We start with a 64-residue minibinder modelled against a DUF6630 domain-containing protein from the Telluria group.

The target sequence, which may be one domain of the protein: MTTPRDIGASSDNQTGQVSESDAFARWLELISGTPELAEQARSAVDDSETMPEFFSLMEALASIRLAVQADIKDDETFEEMMLAMCGTRQLPAPDLPDEPPQGPARISVLLDTLLEHAPRFGKRMIVLDDEDDSWNVVLVDEQQGDEFLRLCEQLGVGIMEQDQWQ

The starting binder: MEYDPTTPRGRFAAERERHRRRRIRRAAEKFGLDEDDPRDRELIEEALRTKRGIELMERELERR

Co-folded model of the target and the binder:
């Protein structure tokens, strides 16, 4: 029996870039944080077509509490998913303000809260930009934050900086 | 750049472009602006740089 040679093992660019398929797999691993969560994420994404739309990708990740996906005005869902995302990673819940504003302004406060909370536990909050009316938020290990951002650039995943959260 | 639908980059970029075009059109309609007028387009694009920019632009116009 001849064993097929893994022809797809080498990248087209050995100077530090990987194929988009490998980049996507690594991107998903970094969002997940552990091998167990990475397997759940791969399974959730594999239930869709081979190359999902970004919206469907984030919906799948949110369904297993790895990410926040919430309508821009849905502050209650945003908070609920933010807390679930922390809980999935066994992180303490952030300290929430006593009298937050309502609606979209509350989400701005929650983003600022999580931005300051996550590094205490070695995580980095990253807000992904779909150019649409939803928030998409993930946590990655602080040490892997720059790698994750490079993968986003390679994969064409948009990023929002703090000055764009208003 | 060309969007290759067999790759994540191509699909994500195409999706974002569709969303952006829709948001620009909706903002122009909402505020009575012409998306093909360079000044109006610049106002719309500034509002779209943040998630809340359209809401803030509405508040500014309602102040008269």
């Amino acid at each position: 029996m001849t064993t097929p040679r893994d022809i797809g093992a080498s990248s087209d660019n050995q100077t530090g870039q990987v194929s988009e398929s490998d980049a996507f797999a690594r991107w998903l691993e970094l969002i997940s944080g552990t091998p167990e969560l990475a397997e759940q994420a791969r399974s959730a994404v594999d239930d869709s077509e081979t190359m999902p739309e970004f919206f469907s990708l984030m919906e799948a990740l949110a369904s297993i509490r790895l990410a926040v996906q919430a309508d821009i005005k849905d502050d209650e869902t945003f908070e609920e998913m933010m807390l679930a995302m922390c809980g999935t990673r066994q992180l303490p819940a952030p300290d929430l303000p006593d009298e937050p504003p309502q609606g979209p302004a509350r989400i701005s406060v929650l983003l600022d809260t999580l931005l300051e909370h996550a590094p205490r536990f070695g995580k980095r909050m990253i807000v992904l930009d779909d150019e649409d009316d939803s928030w998409n938020v993930v946590l990655v290990d602080e040490q892997q934050g720059d790698e994750f951002l490079r993968l986003c650039e390679q994969l064409g995943v948009g990023i929002m900086e703090q000055d764009q959260w208003q | 750049m060309e969007y290759d639908p067999t790759t994540p980059r191509g699909r994500f970029a195409a999706e974002r472009e569709r969303h952006r075009r829709r948001r620009i059109r909706r903002a122009a309609e909402k505020f009575g602006l012409d998306e093909d007028d360079p000044r109006d387009r610049e106002l719309i694009e500034e509002a779209l740089r943040t998630k809340r920019g359209i809401e803030l632009m509405e508040r500014e116009l309602e102040r008269r």

The binder's first helix lies along the target. Near its beginning, P8 and F12 rest on a hydrophobic patch that includes target M51, F54 and L155. Further along, R16, H19, R20, R22 and R23 face an acidic loop, target D129 to D133. After the second helix, a binder loop carrying T50, K51 and R52 reaches target I72, W135 and the target's C-terminal end.

The structures and the effects of mutations all come from computation, with no experiment behind them. Each candidate is made from the best design so far, which we call the baseline, and is compared with it.

## Candidate 1: R49→S

With R49→S, at the end of the second helix, predicted binding is much weaker. The arginine's backbone hydrogen-bonds to target Q164. Serine could do the same in principle, yet the model finds no reliable placement for this binder, so that contact alone does not explain the loss.

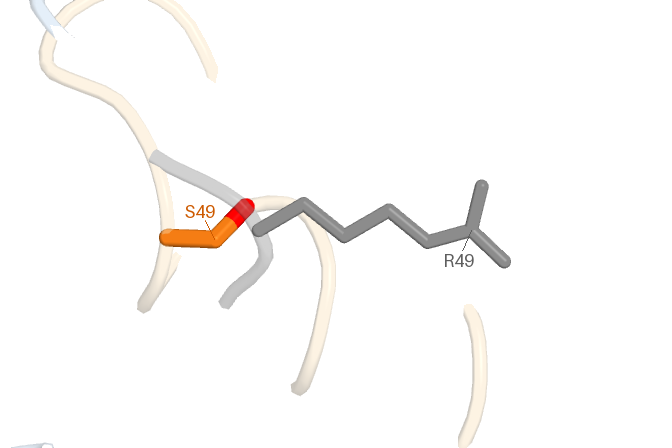
R49→S is overlaid on the baseline pose, old side chain gray and new orange, with no target residue (blue in other close-ups) near enough to draw. Dashes in these pictures mark polar contacts in a single prediction; some don't hold up in repeat predictions, and the text doesn't count them.

## Candidate 2: R9→E and R16→K

Together, R9→E and R16→K in the first helix are predicted to impair binding severely. In the baseline, R9 hydrogen-bonds to the backbone of target E153 and Q154, while R16 lies against target D130 and E131. The candidate has no dependable pose. Glutamate may suit those backbone oxygens poorly, but we cannot separate the mutations.

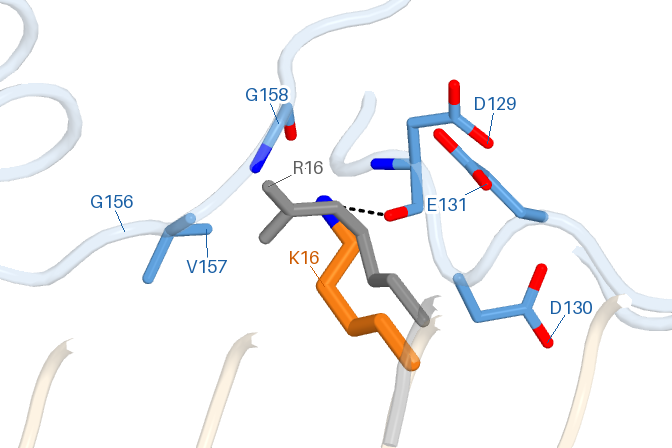
R16→K is shown with target D129 to E131 and G156 to G158.

## Candidate 3: R9→N and F12→G

Pairing R9→N with F12→G scores far below the baseline. Asparagine has less reach than arginine, and glycine removes the ring that sits on target F54, L57 and V157. Glycine also tends to loosen helices. Any of these could be why the binder no longer docks convincingly.

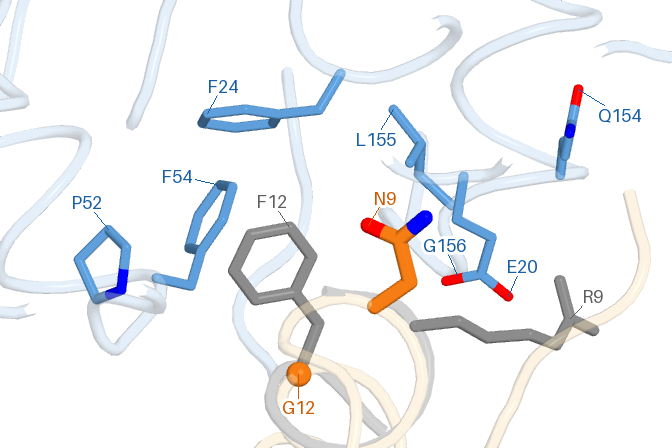
R9→N and F12→G are overlaid on the baseline pose near target E20, F24, F54 and L155.

## Candidate 4: R9→M

On its own, R9→M is predicted to bind much worse, and its placement is uncertain. Methionine could imitate arginine's packing against target L155, but its side chain cannot donate hydrogen bonds to the target backbone. This suggests that the polar tip of R9 matters.

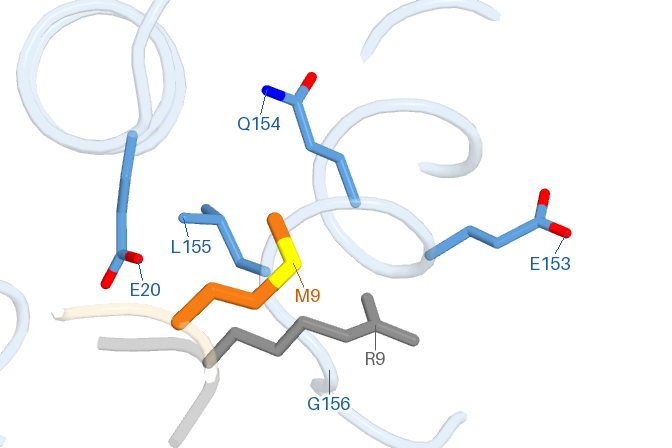
R9→M is shown with target E20 and E153 to G156.

## Candidate 5: R22→K

R22→K, further along the first helix, leaves predicted binding about the same. The salt bridge to target D132 goes and lysine finds no lasting partner, while binder T50 gains a hydrogen bond to the backbone of target Q166. That bridge seems dispensable, though the baseline keeps R22.

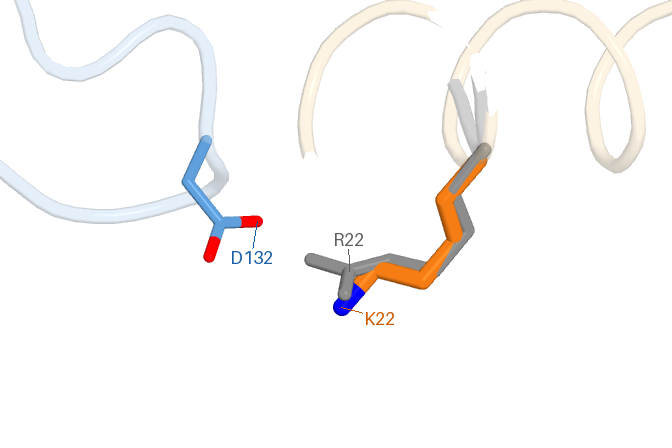
R22→K appears beside target D132.

## Candidate 6: R20→E and R52→D

Reversing two charges with R20→E and R52→D makes predicted affinity far lower, with no trustworthy pose. Binder R20 normally pairs with target E131, and R52 lies against target P104 and Q166. Repulsion from this acidic surface is plausible, although neither mutation can be blamed individually.

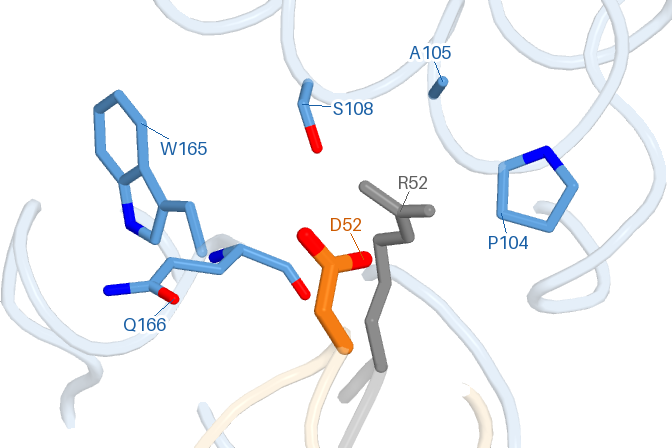
R52→D is overlaid on the baseline pose near target P104, W165 and Q166.

## Candidate 7: R20→Q

The neutral replacement R20→Q scores below the baseline. Arginine's packing and salt bridge with target E131 give way to a glancing contact. Binder P8 and F12 also lose touch with target F24 and L57, respectively. A positive charge appears useful here, and R20 stays.

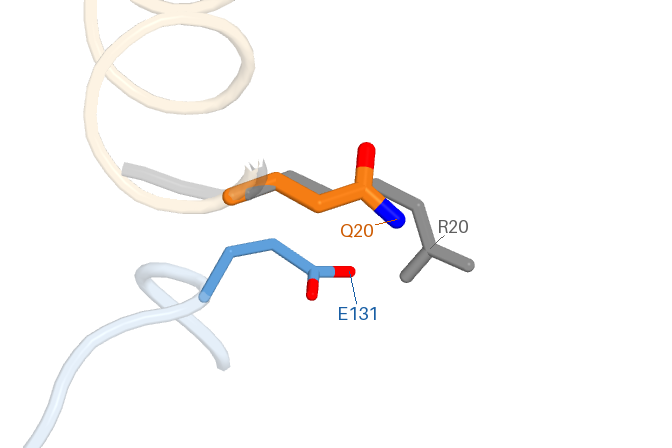
R20→Q appears beside target E131.

## Candidate 8: R52→Y

Predicted binding is stronger with R52→Y in the binder's loop. Arginine touches target P104 and Q166 and shares a backbone hydrogen bond with the latter. Tyrosine nestles against target I72, P104 and W135, hydrogen-bonding to W135 and the backbone of I72. A ring with a polar tip seems well matched to this largely hydrophobic site. Y52 joins the baseline.

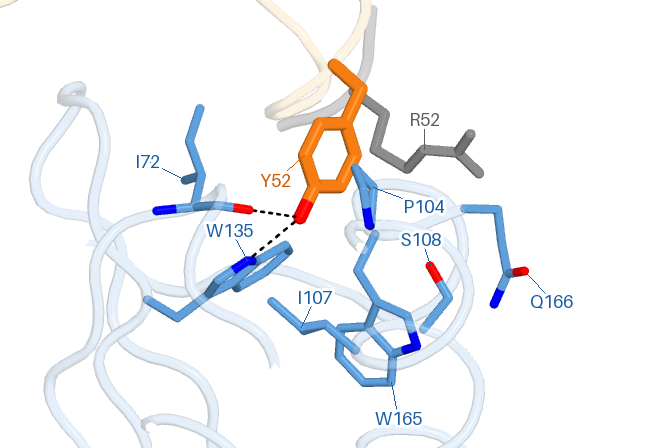
R52→Y is shown among target I72, P104, W135 and Q166.

## Candidate 9: H19→K

H19→K, in the first helix, is predicted to improve binding and is carried forward. Both residues lie against target E131 and D132, but lysine trades a hydrogen bond to the backbone of target D130 for a salt bridge with D132. Binder T50 gains contact with target Q166, while binder K51 loses its bridge to target D129. With several contacts shifting, the new bridge need not be the cause.

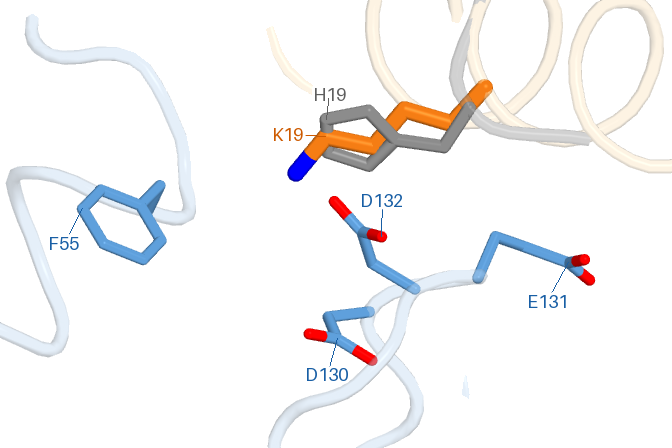
H19→K is shown with target F55 and D130 to D132.

## Candidate 10: R23→K

With R23→K, one helical turn further on, predicted affinity is lower. Lysine keeps both the packing and the salt bridge with target E131, so local contacts offer no explanation. The cost may lie in the binder's loop, where T50 and K51 lose hydrogen bonds to the target's C-terminal end.

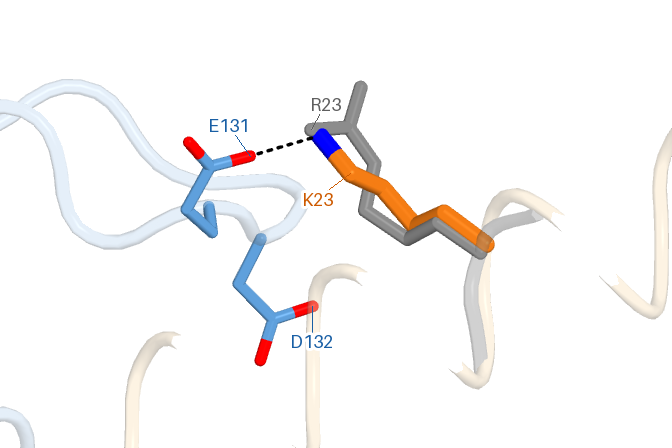
R23→K appears beside target E131 and D132.

## Candidate 11: R23→I and R49→P

The combination of R23→I and R49→P is predicted to bind far worse and cannot be placed reliably. In this baseline, the arginines form salt bridges with target E131 and D163, respectively. Both charges disappear, and proline may also distort the end of the second helix. Their separate effects are unknown.

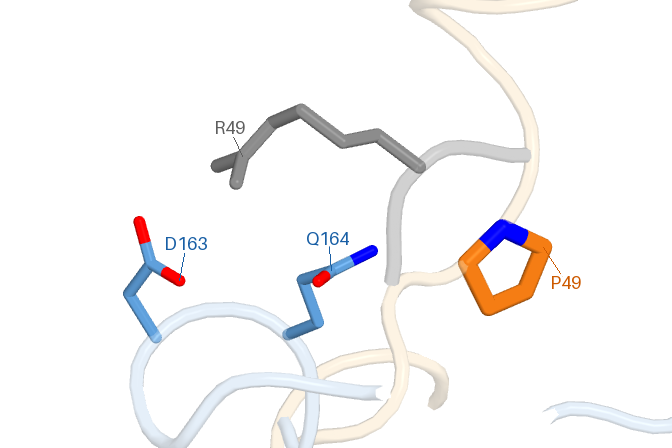
R49→P is overlaid on the baseline pose beside target D163 and Q164.

## Candidate 12: R9→A

R9→A makes predicted binding weaker. Alanine still touches target L155, but the hydrogen bonds to target E20, E153 and Q154 vanish, and the binder's loop loses backbone bonds to target Q164 and Q166. As with methionine, a nonpolar side chain seems unable to stand in for arginine.

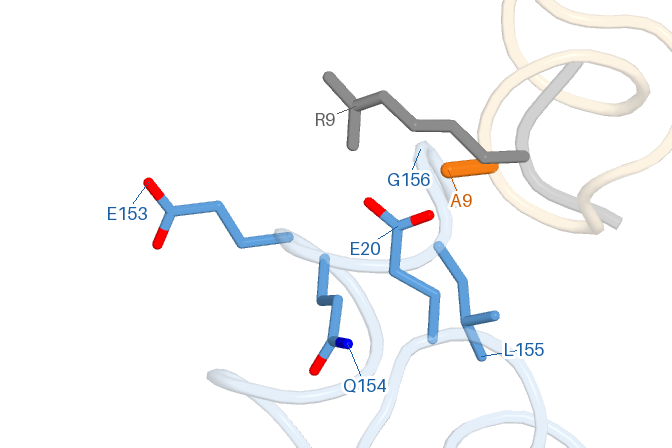
R9→A is shown with target E20 and E153 to G156.

## Candidate 13: R16→T and K51→F

A candidate carrying R16→T and K51→F scores far below the baseline, without a settled pose. R16 leans on target E131. K51 runs along target I72, W135 and M160, forms a salt bridge with D130, and hydrogen-bonds to the backbone of D132 and S134. Phenylalanine cannot supply those polar contacts, a likely cost, although R16→T may contribute.

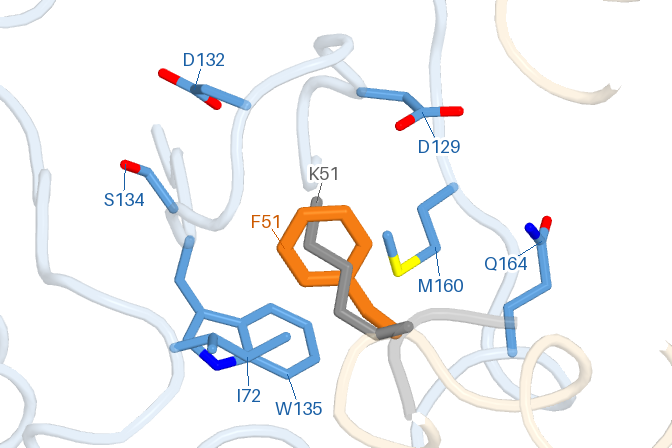
K51→F is shown among target I72, D132, S134, W135 and M160.

## Candidate 14: K19→N

Predicted affinity is essentially unchanged by K19→N. Asparagine stays against target E131 and D132, replacing the salt bridge with a hydrogen bond to the backbone of target D130. Binder F12, R16 and R23 gain some packing. Position 19 apparently does not require a charge, though the baseline retains lysine.

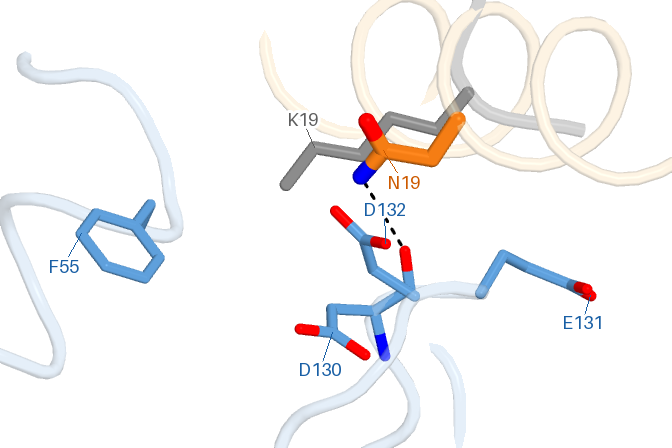
K19→N is shown with target F55 and D130 to D132.

## Candidate 15: K51→W

K51→W is predicted to impair binding greatly. Tryptophan still touches target W135, but now lies toward P104, A105 and W165, abandoning lysine's bonds to target D130, D132 and S134. The new packing, even with a hydrogen bond to the backbone of W165, seems a poor substitute for that polar network.

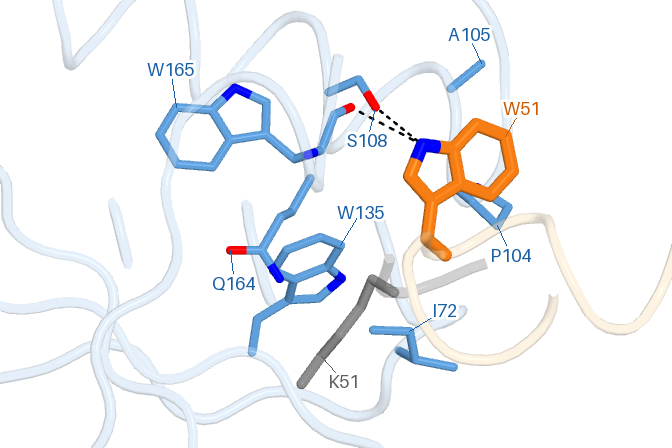
K51→W is shown among target P104, A105, W135 and W165.

## Candidate 16: P5→R

P5→R, in the loop before the first helix, scores about level with the baseline and is not kept. Neither residue makes a persistent contact with the target, suggesting that extra positive charge does little without a partner.

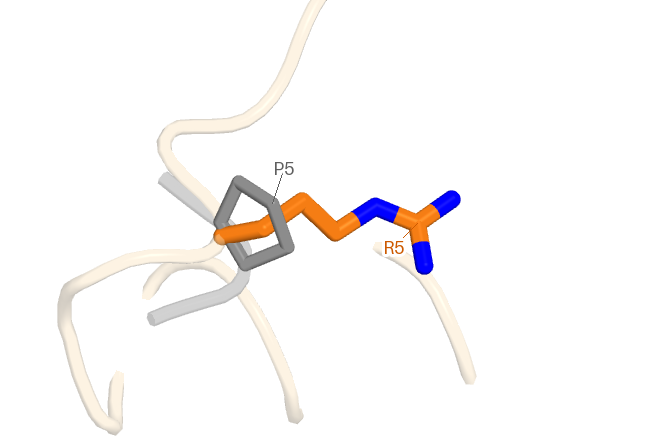
P5→R is shown with no target residue near enough to draw.

## Candidate 17: K51→D

Predicted binding is far weaker with K51→D, and no convincing pose emerges. Aspartate lacks the long chain that lysine lays against target W135 and M160, and would bring negative charge toward target D130. Taken with the aromatic replacements, this points to a need for both reach and positive charge.

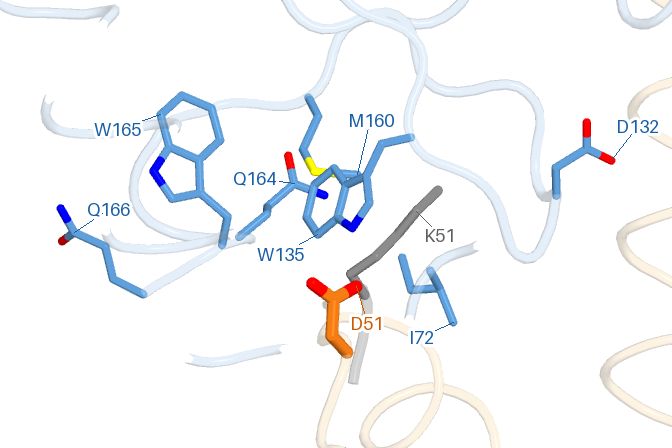
K51→D is shown among target I72, D132, W135 and M160.

## Candidate 18: F12→M and E55→D

With F12→M in the first helix and E55→D in the third, the design is predicted to bind better. Methionine keeps contact with target F54 and exchanges target F24, L57 and V157 for M51 and G156. Binder D55 just grazes target I72 and K73, where E55 has no stable contact.

Binder K19 gains a hydrogen bond to the target backbone, while R9, R11 and E15 lose such bonds. A flexible side chain may let the helix settle differently, but neither mutation is tested alone. Both enter the baseline.

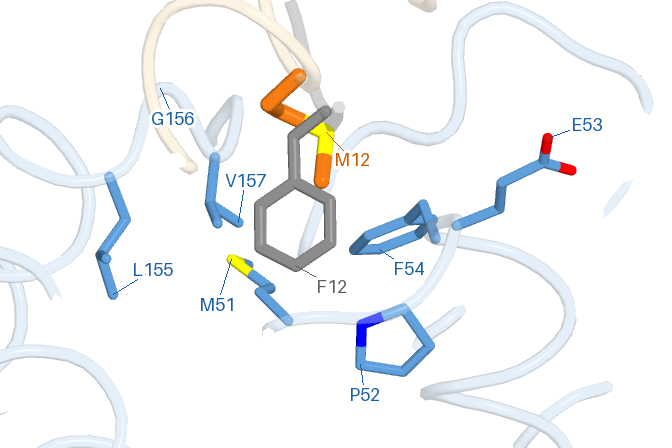
F12→M is shown among target M51, F54, G156 and V157.

## Candidate 19: I54→F

I54→F, in the binder's third helix, gives much lower predicted affinity. Neither side chain holds a contact with the target, so the interface does not explain this. The larger ring might disturb the binder's own packing, and I54 stays.

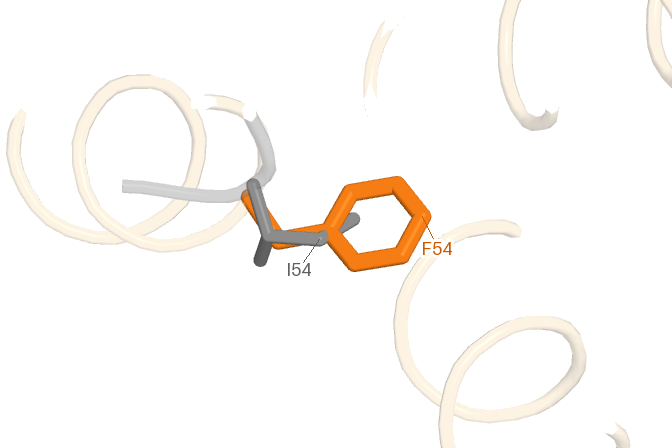
Binder I54→F is shown with no target residue near enough to draw.

## What this target wants

The best design is candidate 18, which carries F12→M, H19→K, R52→Y and E55→D. It is predicted to bind far better than the start, and its interface is modelled with confidence.

Its sequence: MEYDPTTPRGRMAAERERKRRRRIRRAAEKFGLDEDDPRDRELIEEALRTKYGIDLMERELERR

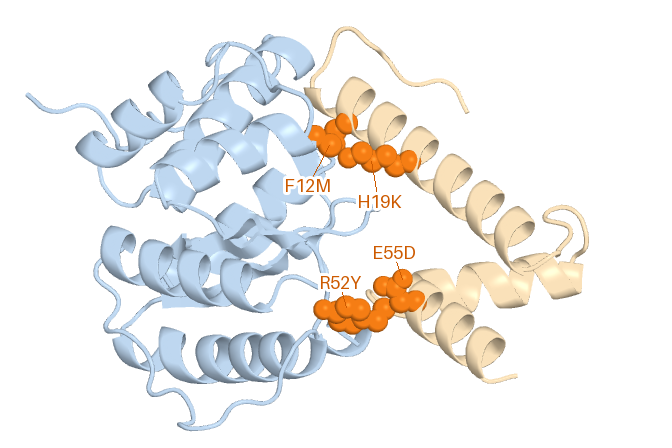
The whole final complex shows the target in pale blue and the binder in pale orange, with side chains that differ from the start as orange spheres.

In the binder's loop, the predictions favor lysine at 51, with its carbon chain against target I72, W135 and M160 and its charge at target D130. Beside it they favor tyrosine at 52, which both packs and hydrogen-bonds at target I72 and W135. Arginine is preferred at 49, where the binder meets the target's C-terminal end.

Along the first helix, they favor arginine at 9 and a hydrophobic residue at 12 against target F54, with methionine tested only alongside D55. Arginines at 20 and 23 are preferred opposite target E131. R16 contacts the same loop, though no candidate isolates its role. Position 19 accepts lysine or asparagine, and positions 5 and 22 tolerate the replacements tried.

The predictions argue against acidic or aromatic residues at 51, nonpolar ones at 9, and phenylalanine at binder position 54. Every candidate that turns a basic interface residue acidic scores far below its baseline, and even a swap that preserves charge, such as R23→K, can weaken predicted binding.